Interviewer: The target is an anti-sigma factor antagonist from Streptosporangiaceae: MQDTPPLEVEYVTLGPGTARLVLTGELDYTTVDEAAEEVDKVLADNPRVIELDLAGLRFVDSSGMAVVMNLYRGAEERGAAFRIVALTAYLRHLLRVIALDDVFELPDQSPA

The starting nanobody is: QVQLQESGGGLVQPGGSLRLSCAASGFTVSASLMSWVRQAPGEGREWVSTIIKSGDDTYYADSVKGRFTIARDNVKNTLYLLMDSLKSDDTAVYYCARIELNRRILVYWGQGTQVTVSS

In silico complex, binder last:
């Protein structure tokens, strides 16, 4: 597993009141603590809009899904808008099968 | 063999309560990602609630928040949806689902149980 990409998490501020969290790699039991720490920072900043960029996220397990759901719940509790601005076909399928695609305002499909 | 069996639906007046059950076999409910999804006649499916890992990781759609509670009984290997303050908009077939997130996304559905809220 030496050369398997880790999770990379980037918190980006996009003008007044918009926070974007960018996840690249795999969000699973071994990487969720890094993501959860950044989720806590985003929520503590109390943005009006929270955007999640998952274009580079190739895999999520149930621990990783809890991190995404915690960000959503935190946004809802604070009255912040929440949307996924980019994602893989893998994640789009996941969200559609449990009917979360409308809740997360998924973007139109894009050419890879 | 994974099987899910919903029960507990029925006809109830507005403001009433119901408890839906989803009896599970072939897997352990406490270690699974489980959801309730509903579908009203002529409508698309609507996410209702999700529980992940422990009982602390519960999530609800805005339309049901504060009125519905997702819970599980590990001894009975059963998922519940406790529904209070029911409204006519809650009329739907309610499905429980188990989501397996490994290299593939596998979803196992129950047959559904009808909830009708009518005066």
């Amino acid at each position: 597993m030496q050369d398997t990409p880790p999770l990379e998490v980037e918190y980006v501020t996009l003008g007044p009141g918009t926070a974007r969290l960018v996840l690249t790699g795999e969000l699973d039991y071994t990487t969720v603590d890094e993501a959860a720490e950044e989720v806590d920072k985003v929520l503590a900043d109390n943005p009006r809009v929270i955007e999640l960029d998952l274009a580079g996220l190739r895999f999520v397990d149930s621990s990783g899904m809890a991190v995404v759901m915690n960000l959503y719940r935190g946004a809802e509790e604070r009255g912040a808008a929440f949307r996924i601005v980019a994602l893989t076909a893998y994640l789009r399928h996941l969200l559609r099968v449990i009917a979360l695609d409308d809740v997360f305002e998924l973007p139109d499909q894009s050419p890879a | 063999q994974v099987q899910l069996q919903e029960s507990g639906g029925g006809l109830v007046q507005p403001g009433g309560s119901l408890r839906l059950s989803c009896a599970a076999s072939g897997f352990t409910v406490s270690a699974s990602l489980m959801s309730w999804v509903r579908q009203a006649p002529g409508e698309g499916r609507e996410w209702v609630s999700t529980i992940i890992k422990s009982g602390d990781d519960t999530y609800y759609a805005d339309s049901v928040k504060g009125r519905f509670t997702i819970a599980r009984d590990n001894v009975k290997n059963t998922l519940y949806l406790l529904m209070d303050s029911l409204k006519s908009d809650d009329t739907a077939v309610y499905y429980c689902a188990r989501i397996e997130l490994n290299r593939r996304i596998l979803v196992y559905w129950g047959q559904g149980t009808q909830v009708t809220v009518s005066s």

Every structure and every shift in binding here comes from prediction, not measurement.

The first mutant, numbered sequentially along the chain, is N102R+I105L. In CDR3, Asn102 grazes target Phe59 and Tyr90, while Ile105 rests against target Tyr90, His93 and Leu94. Does it show enhanced predicted affinity over the starting design?

Designer: No, greatly diminished. No reliable bound arrangement emerges, so there are no contacts to explain why. The starting design remains the incumbent.

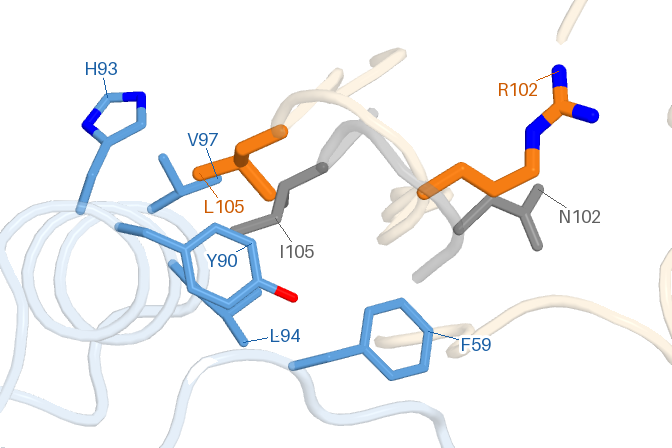
N102R+I105L near target Phe59, Tyr90, His93 and Leu94, with old side chains gray, new ones orange and target residues blue. Only one of the repeated predictions is pictured each time, with dashes for its possible hydrogen bonds; the text follows the consensus of the predictions, so the two can differ.

Interviewer: In K53R+Y59A+L101I, binder Lys53 brushes target Ser63, and binder Leu101 meets target Asp61 and Leu94. Binder Tyr59 lies against target Met69, Asn70 and Arg73, hydrogen-bonding to Asn70 and the Ala66 backbone. Is this a stronger or weaker binder?

Designer: Much weaker in the prediction, with no dependable pose. Losing the well-connected tyrosine is my main suspect, though it isn't isolated.

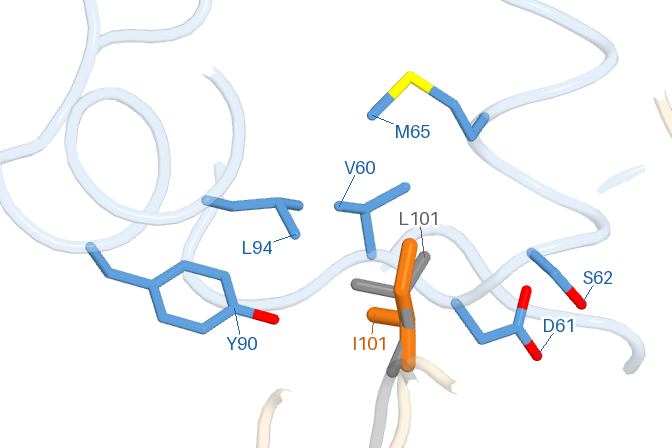
L101I beside target Asp61, Ser62 and Leu94.

Interviewer: L33Y+D57P+L101I changes the same leucine, plus binder Leu33, on target Ser62 and Met65, and binder Asp57, just reaching target Ala66. What is the predicted consequence for engagement?

Designer: Probably far weaker engagement, without a settled pose. Tyrosine might crowd the interface, proline might distort CDR2, or the branching of isoleucine might fit poorly.

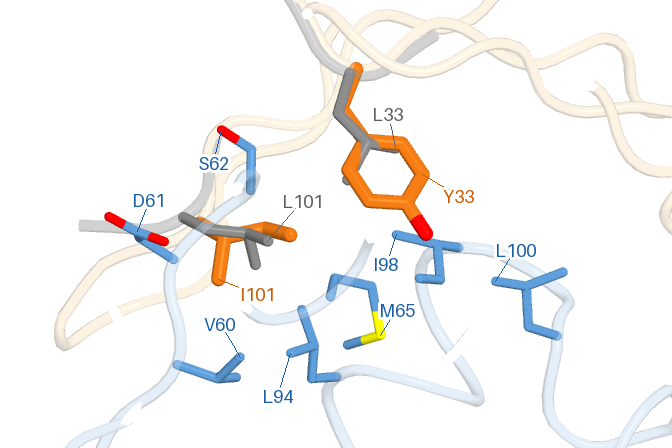
L33Y+L101I near target Asp61, Ser62, Met65 and Leu94.

Interviewer: A31G+D57S replaces binder Ala31, which has no steady contact, and that aspartate beside target Ala66. Would it disrupt binding?

Designer: No, it greatly enhances predicted binding and becomes the incumbent. Neither new residue holds a contact, so direct interactions don't explain the gain. Altered loop flexibility or removal of a charge may contribute.

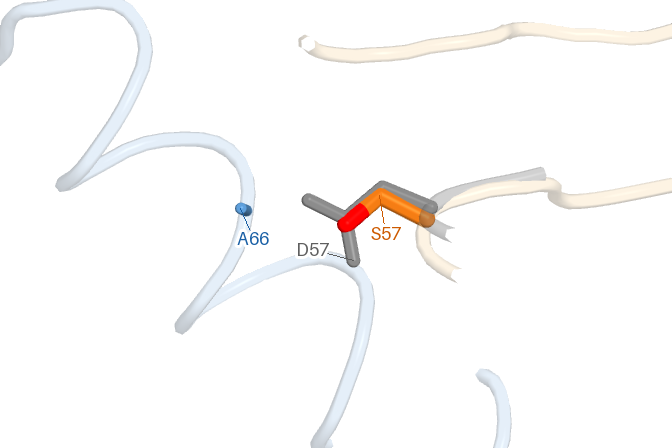
D57S beside target Ala66.

Interviewer: Binder Arg103 forms a salt bridge with target Glu26 and leans on target Phe59, while binder Val107 meets target Val97. What does R103K+V107R do to the strength of the complex?

Designer: It is predicted to weaken it sharply, leaving no convincing pose. Lysine keeps the charge but lacks arginine's flat end group, and V107R puts a charge against a hydrophobic partner. Either could hurt.

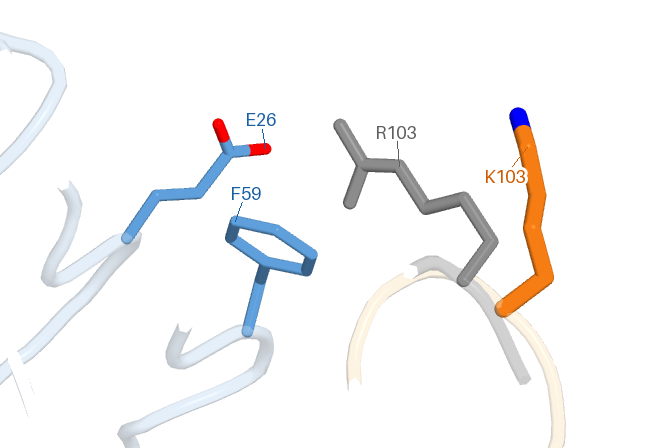
R103K beside target Glu26 and Phe59.

Interviewer: Next is N102R+R104P+I105L. Binder Asn102 now makes a backbone hydrogen bond to target Tyr90, binder Arg104 has no steady partner, and binder Ile105 covers target Tyr90, His93 and Leu94. Is affinity enhanced over the incumbent?

Designer: Yes, predicted affinity is enhanced, and all three substitutions carry forward. Arg102 and Leu105 keep those contacts, and Pro104 makes none. Binder Val37 gains target Ile98, and binder Leu101 gains target Ser62. The other two substitutions fare badly in the first mutant, so proline may be shaping the loop favorably, although A31G+D57S is also present now.

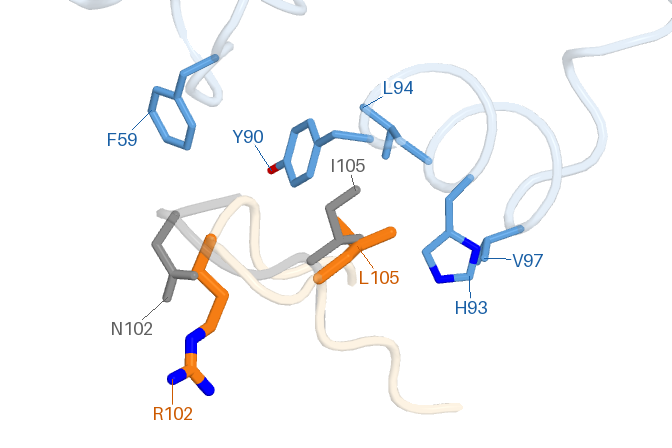
N102R+I105L near target Tyr90, His93 and Leu94.

Interviewer: I52L+R102V+L105D replaces two of those newcomers, along with binder Ile52, which sits on target Ser62, Met65 and Ala66. Stronger or weaker?

Designer: Far weaker, as modelled. Binder Leu52 loses target Ser62, binder Val102 loses the hydrogen bond, and binder Asp105 only skims target His93. The salt bridge to target Glu26 also goes, despite some new contacts elsewhere. Aspartate probably suits the largely hydrophobic patch poorly.

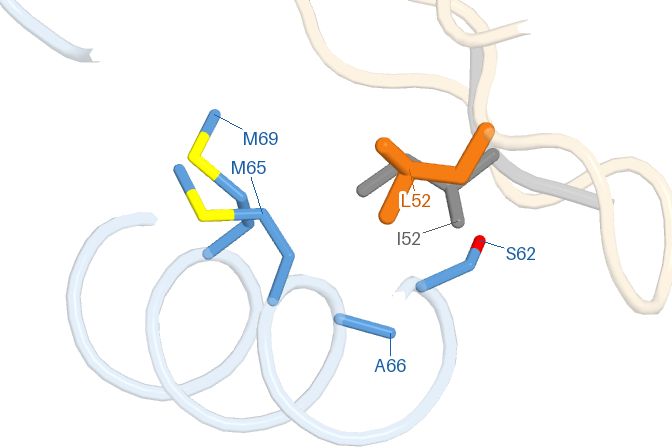
I52L against target Ser62, Met65 and Ala66.

Interviewer: I52V+D56W+V107W alters that isoleucine again, with binder Asp56, at the edge of target Arg73, and binder Val107, on target Val97. What do you predict for engagement?

Designer: Probably much weaker engagement, and no trustworthy pose. Valine shortens a packing side chain, while two tryptophans add bulk that may not fit.

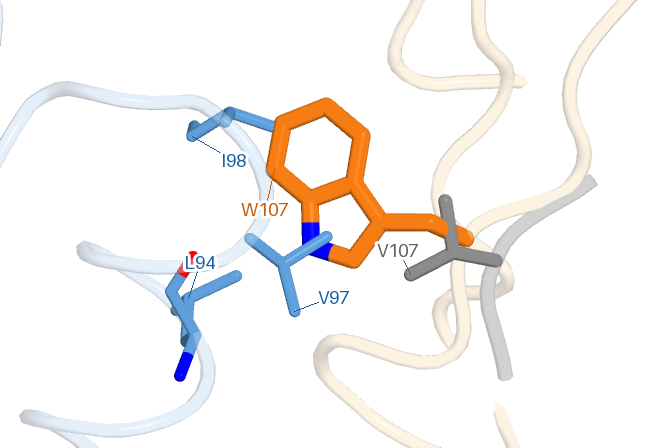
V107W laid onto the earlier design's pose, near target Leu94, Val97 and Ile98.

Interviewer: Binder Leu33 now rests on target Met65 alone, and binder Tyr59 retains its packing and hydrogen bonds around target Asn70. Would L33I+Y59L disrupt binding?

Designer: Yes, predicted binding is badly disrupted, with no clear placement. Leucine cannot supply tyrosine's ring or hydroxyl, which suggests hydrophobicity alone is insufficient there, though L33I may share the blame.

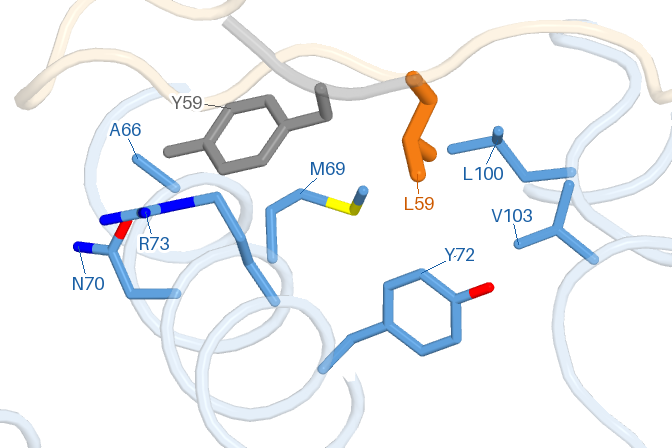
Y59L near target Ala66, Met69, Asn70 and Arg73.

Interviewer: R103P+L105V replaces the arginine bridging to target Glu26 and the leucine on target Tyr90, His93 and Leu94. What does that do to the complex?

Designer: It weakens it in the prediction. Val105 keeps those partners, and Pro103 lies against target Phe59 and Tyr90, but the salt bridge is gone, a plausible cause. The backbone bond to Tyr90 shifts from binder Arg102 to Leu101, and binder Val37 and Trp109 lose target Ile98 and Val97, respectively.

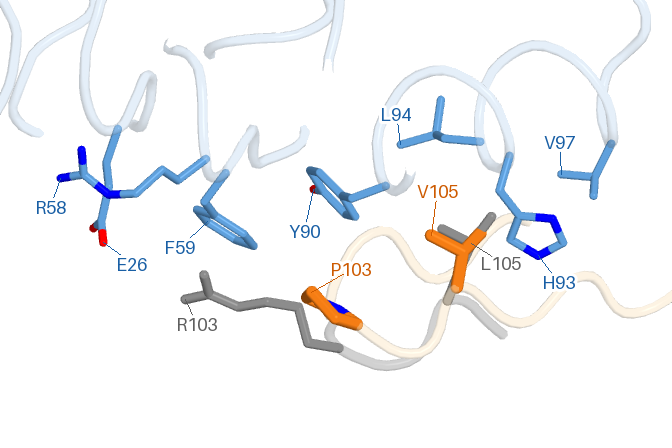
R103P+L105V near target Glu26, Phe59, Tyr90 and Leu94.

Interviewer: I52T+L105W changes that same leucine and the isoleucine on target Ser62, Met65 and Ala66. Does it show enhanced affinity?

Designer: No, computed affinity is greatly diminished, and the binder finds no reliable position. Threonine brings polarity to a packing site, and tryptophan may be too large for the helix surface it faces.

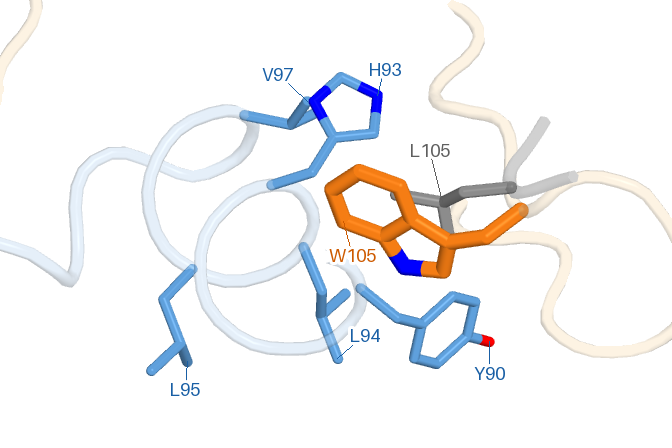
L105W laid onto the earlier design's pose, near target Tyr90, His93 and Leu94.

Interviewer: In L33K+D56W+L101N, binder Leu33 touches target Met65, binder Asp56 grazes target Arg73, and binder Leu101 meets target Asp61, Ser62 and Leu94. Stronger or weaker than the incumbent?

Designer: Predicted to be far weaker, with no credible pose. Trading two leucines for charged and polar residues probably sacrifices hydrophobic packing, and the tryptophan may add to the cost.

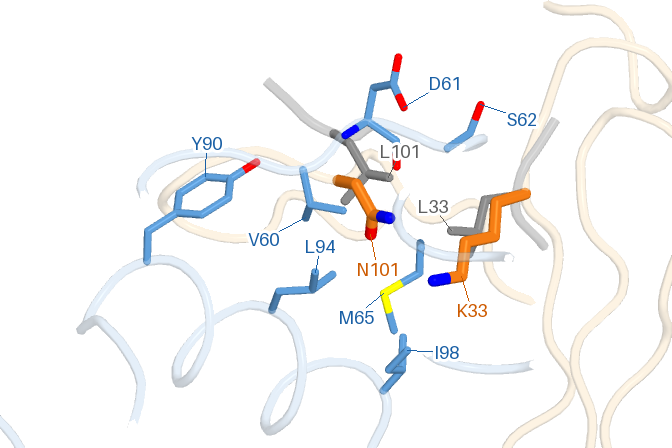
L33K+L101N laid onto the earlier design's pose, near target Asp61, Ser62, Met65 and Leu94.

Interviewer: Binder Val29 has no steady contact, binder Lys53 now hydrogen-bonds to target Ser63, and binder Arg103 pairs with target Glu26. Predict the consequence of V29I+K53G+R103P.

Designer: Probably weaker engagement. Ile29 and Gly53 hold no contacts, while Pro103 again meets target Phe59 and Tyr90, with the same shift in backbone bonding. Losing the two polar side-chain links could account for it.

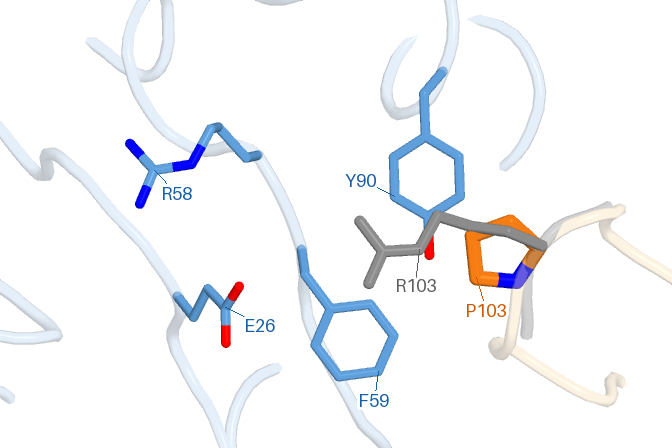
R103P near target Glu26, Phe59 and Tyr90.

Interviewer: In CDR2, Asp56 brushes target Arg73, Ser57 has no steady partner, and Thr58 makes a backbone hydrogen bond to that arginine. Would D56I+S57A+T58L disrupt binding?

Designer: Yes, severely, according to the prediction, and no pose is convincing. Leucine could make the same backbone bond, so I suspect that turning this polar stretch hydrophobic changes its shape.

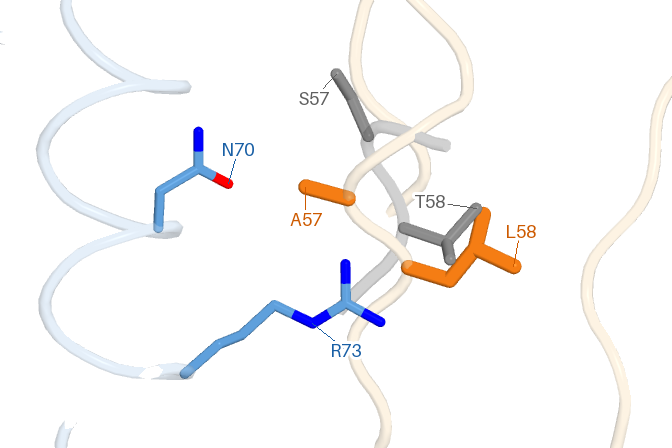
S57A+T58L near target Asn70 and Arg73.

Interviewer: L33F+D56G+V107A changes the leucine on target Met65, the aspartate near target Arg73 and the valine on target Val97. What happens to the strength of the complex?

Designer: Nothing notable is predicted, so the incumbent stays. Phe33 keeps target Met65 and adds Ile98, Gly56 has no steady contact, and Ala107 hardly reaches target Val97. The gain and loss may offset each other, or each may matter little.

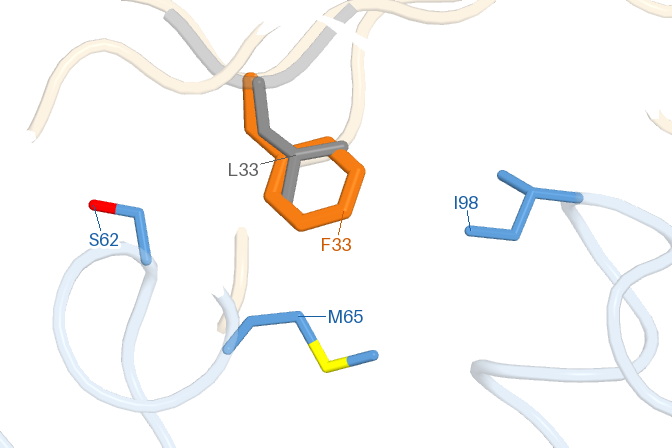
L33F beside target Ser62, Met65 and Ile98.

Interviewer: Y59W+R103L+L105S replaces the tyrosine bonded to target Ala66 and Asn70, the arginine on target Glu26 and Phe59, and the leucine on target Tyr90, His93 and Leu94. Stronger or weaker?

Designer: Much weaker, as computed. Trp59 keeps the bond to target Asn70 but not the one to Ala66, and Leu103 and Ser105 touch only target Tyr90. Binder Lys65 gains a salt bridge to target Glu76, apparently too little to repay the losses.

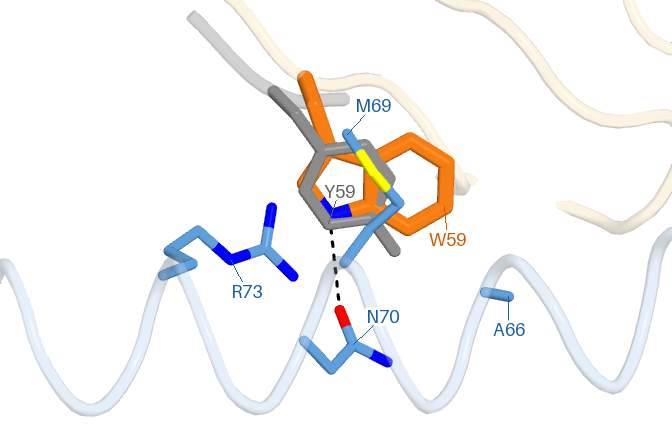
Y59W near target Ala66, Met69, Asn70 and Arg73.

Interviewer: I52V+D56G trims the isoleucine on target Ser62, Met65 and Ala66 and the aspartate grazing target Arg73. What do you predict for engagement?

Designer: Probably far weaker engagement. Val52 retains only target Ala66, and Gly56 has no partner. Binder Leu33, Trp47 and Leu101 each lose some packing, though new hydrogen bonds appear elsewhere. D56G is tolerated alongside L33F+V107A, which points toward the shortened side chain at 52.

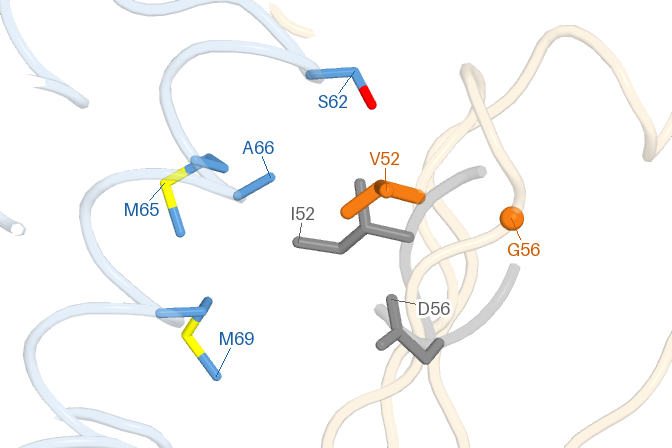
I52V+D56G near target Ser62, Met65 and Ala66.

Interviewer: L33F+L105V swaps the leucine on target Met65 and the one on target Tyr90, His93 and Leu94. Would it disrupt binding?

Designer: No, predicted binding looks undisturbed, and the incumbent is kept. Phe33 again adds target Ile98, while Val105 holds target Tyr90 and Leu94 but releases His93. Both sites stay hydrophobic, which may explain the tolerance.

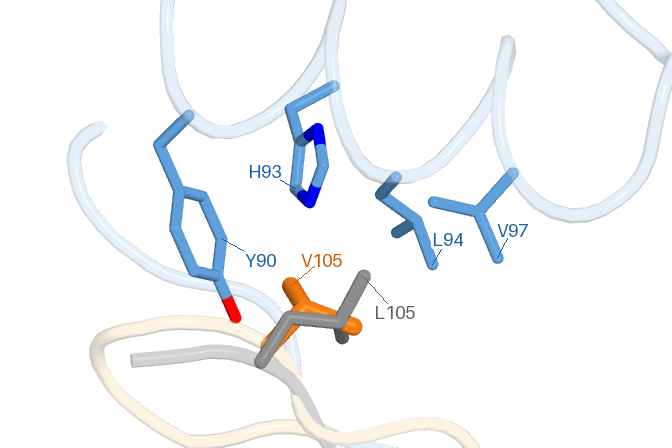
L105V near target Tyr90, His93 and Leu94.

Interviewer: Binder Ser57 has no steady contact, and binder Arg103 engages target Glu26 and Phe59. What does S57N+R103P do to the complex?

Designer: It is expected to weaken it greatly. Asn57 skims target Ala66 and Asn70, and Pro103 keeps target Phe59 without the salt bridge. The backbone bond to target Tyr90 again moves to binder Leu101. Every mutant with R103P falls behind, suggesting the arginine matters, but the contacts don't explain this larger drop.

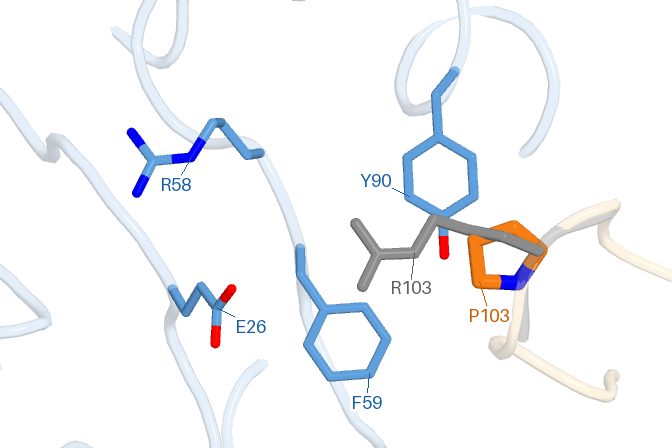
R103P beside target Glu26, Arg58, Phe59 and Tyr90.

Interviewer: Which design is best overall?

Designer: The one carrying A31G+D57S+N102R+R104P+I105L. It is predicted to bind far better than the start, with moderate confidence in its interface. Its sequence is: QVQLQESGGGLVQPGGSLRLSCAASGFTVSGSLMSWVRQAPGEGREWVSTIIKSGDSTYYADSVKGRFTIARDNVKNTLYLLMDSLKSDDTAVYYCARIELRRPLLVYWGQGTQVTVSS

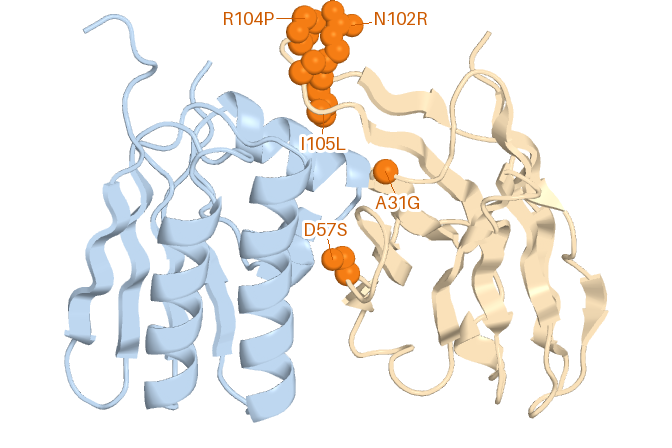
The whole final complex, with the target pale blue, the binder pale orange and side chains that differ from the start as orange spheres.

Interviewer: What does this target want from a binder?

Designer: The predictions favor closely fitted hydrophobic side chains against its helices, supported by a few polar links. Since the substitutions come in groups, each position's preference is an inference.

Keep binder Ile52 on target Ser62, Met65 and Ala66, because mutants with leucine, valine or threonine there all fare much worse. Keep binder Tyr59 for its ring and hydroxyl, binder Leu101 against target Leu94, and binder Arg103 for target Glu26 and Phe59. Framework Trp47, never substituted, covers target Met69, Tyr72, Ala99 and Leu100.

There is some latitude in the binder: leucine or phenylalanine at 33, a medium aliphatic residue at 105, and a small hydrophobic one at 107. The favored design also has Gly31, Ser57 and Pro104, which make no steady contact and may act through loop shape. Avoid charged or small polar residues at the packing sites, tryptophan at 105 or 107, and a hydrophobic run from 56 to 58.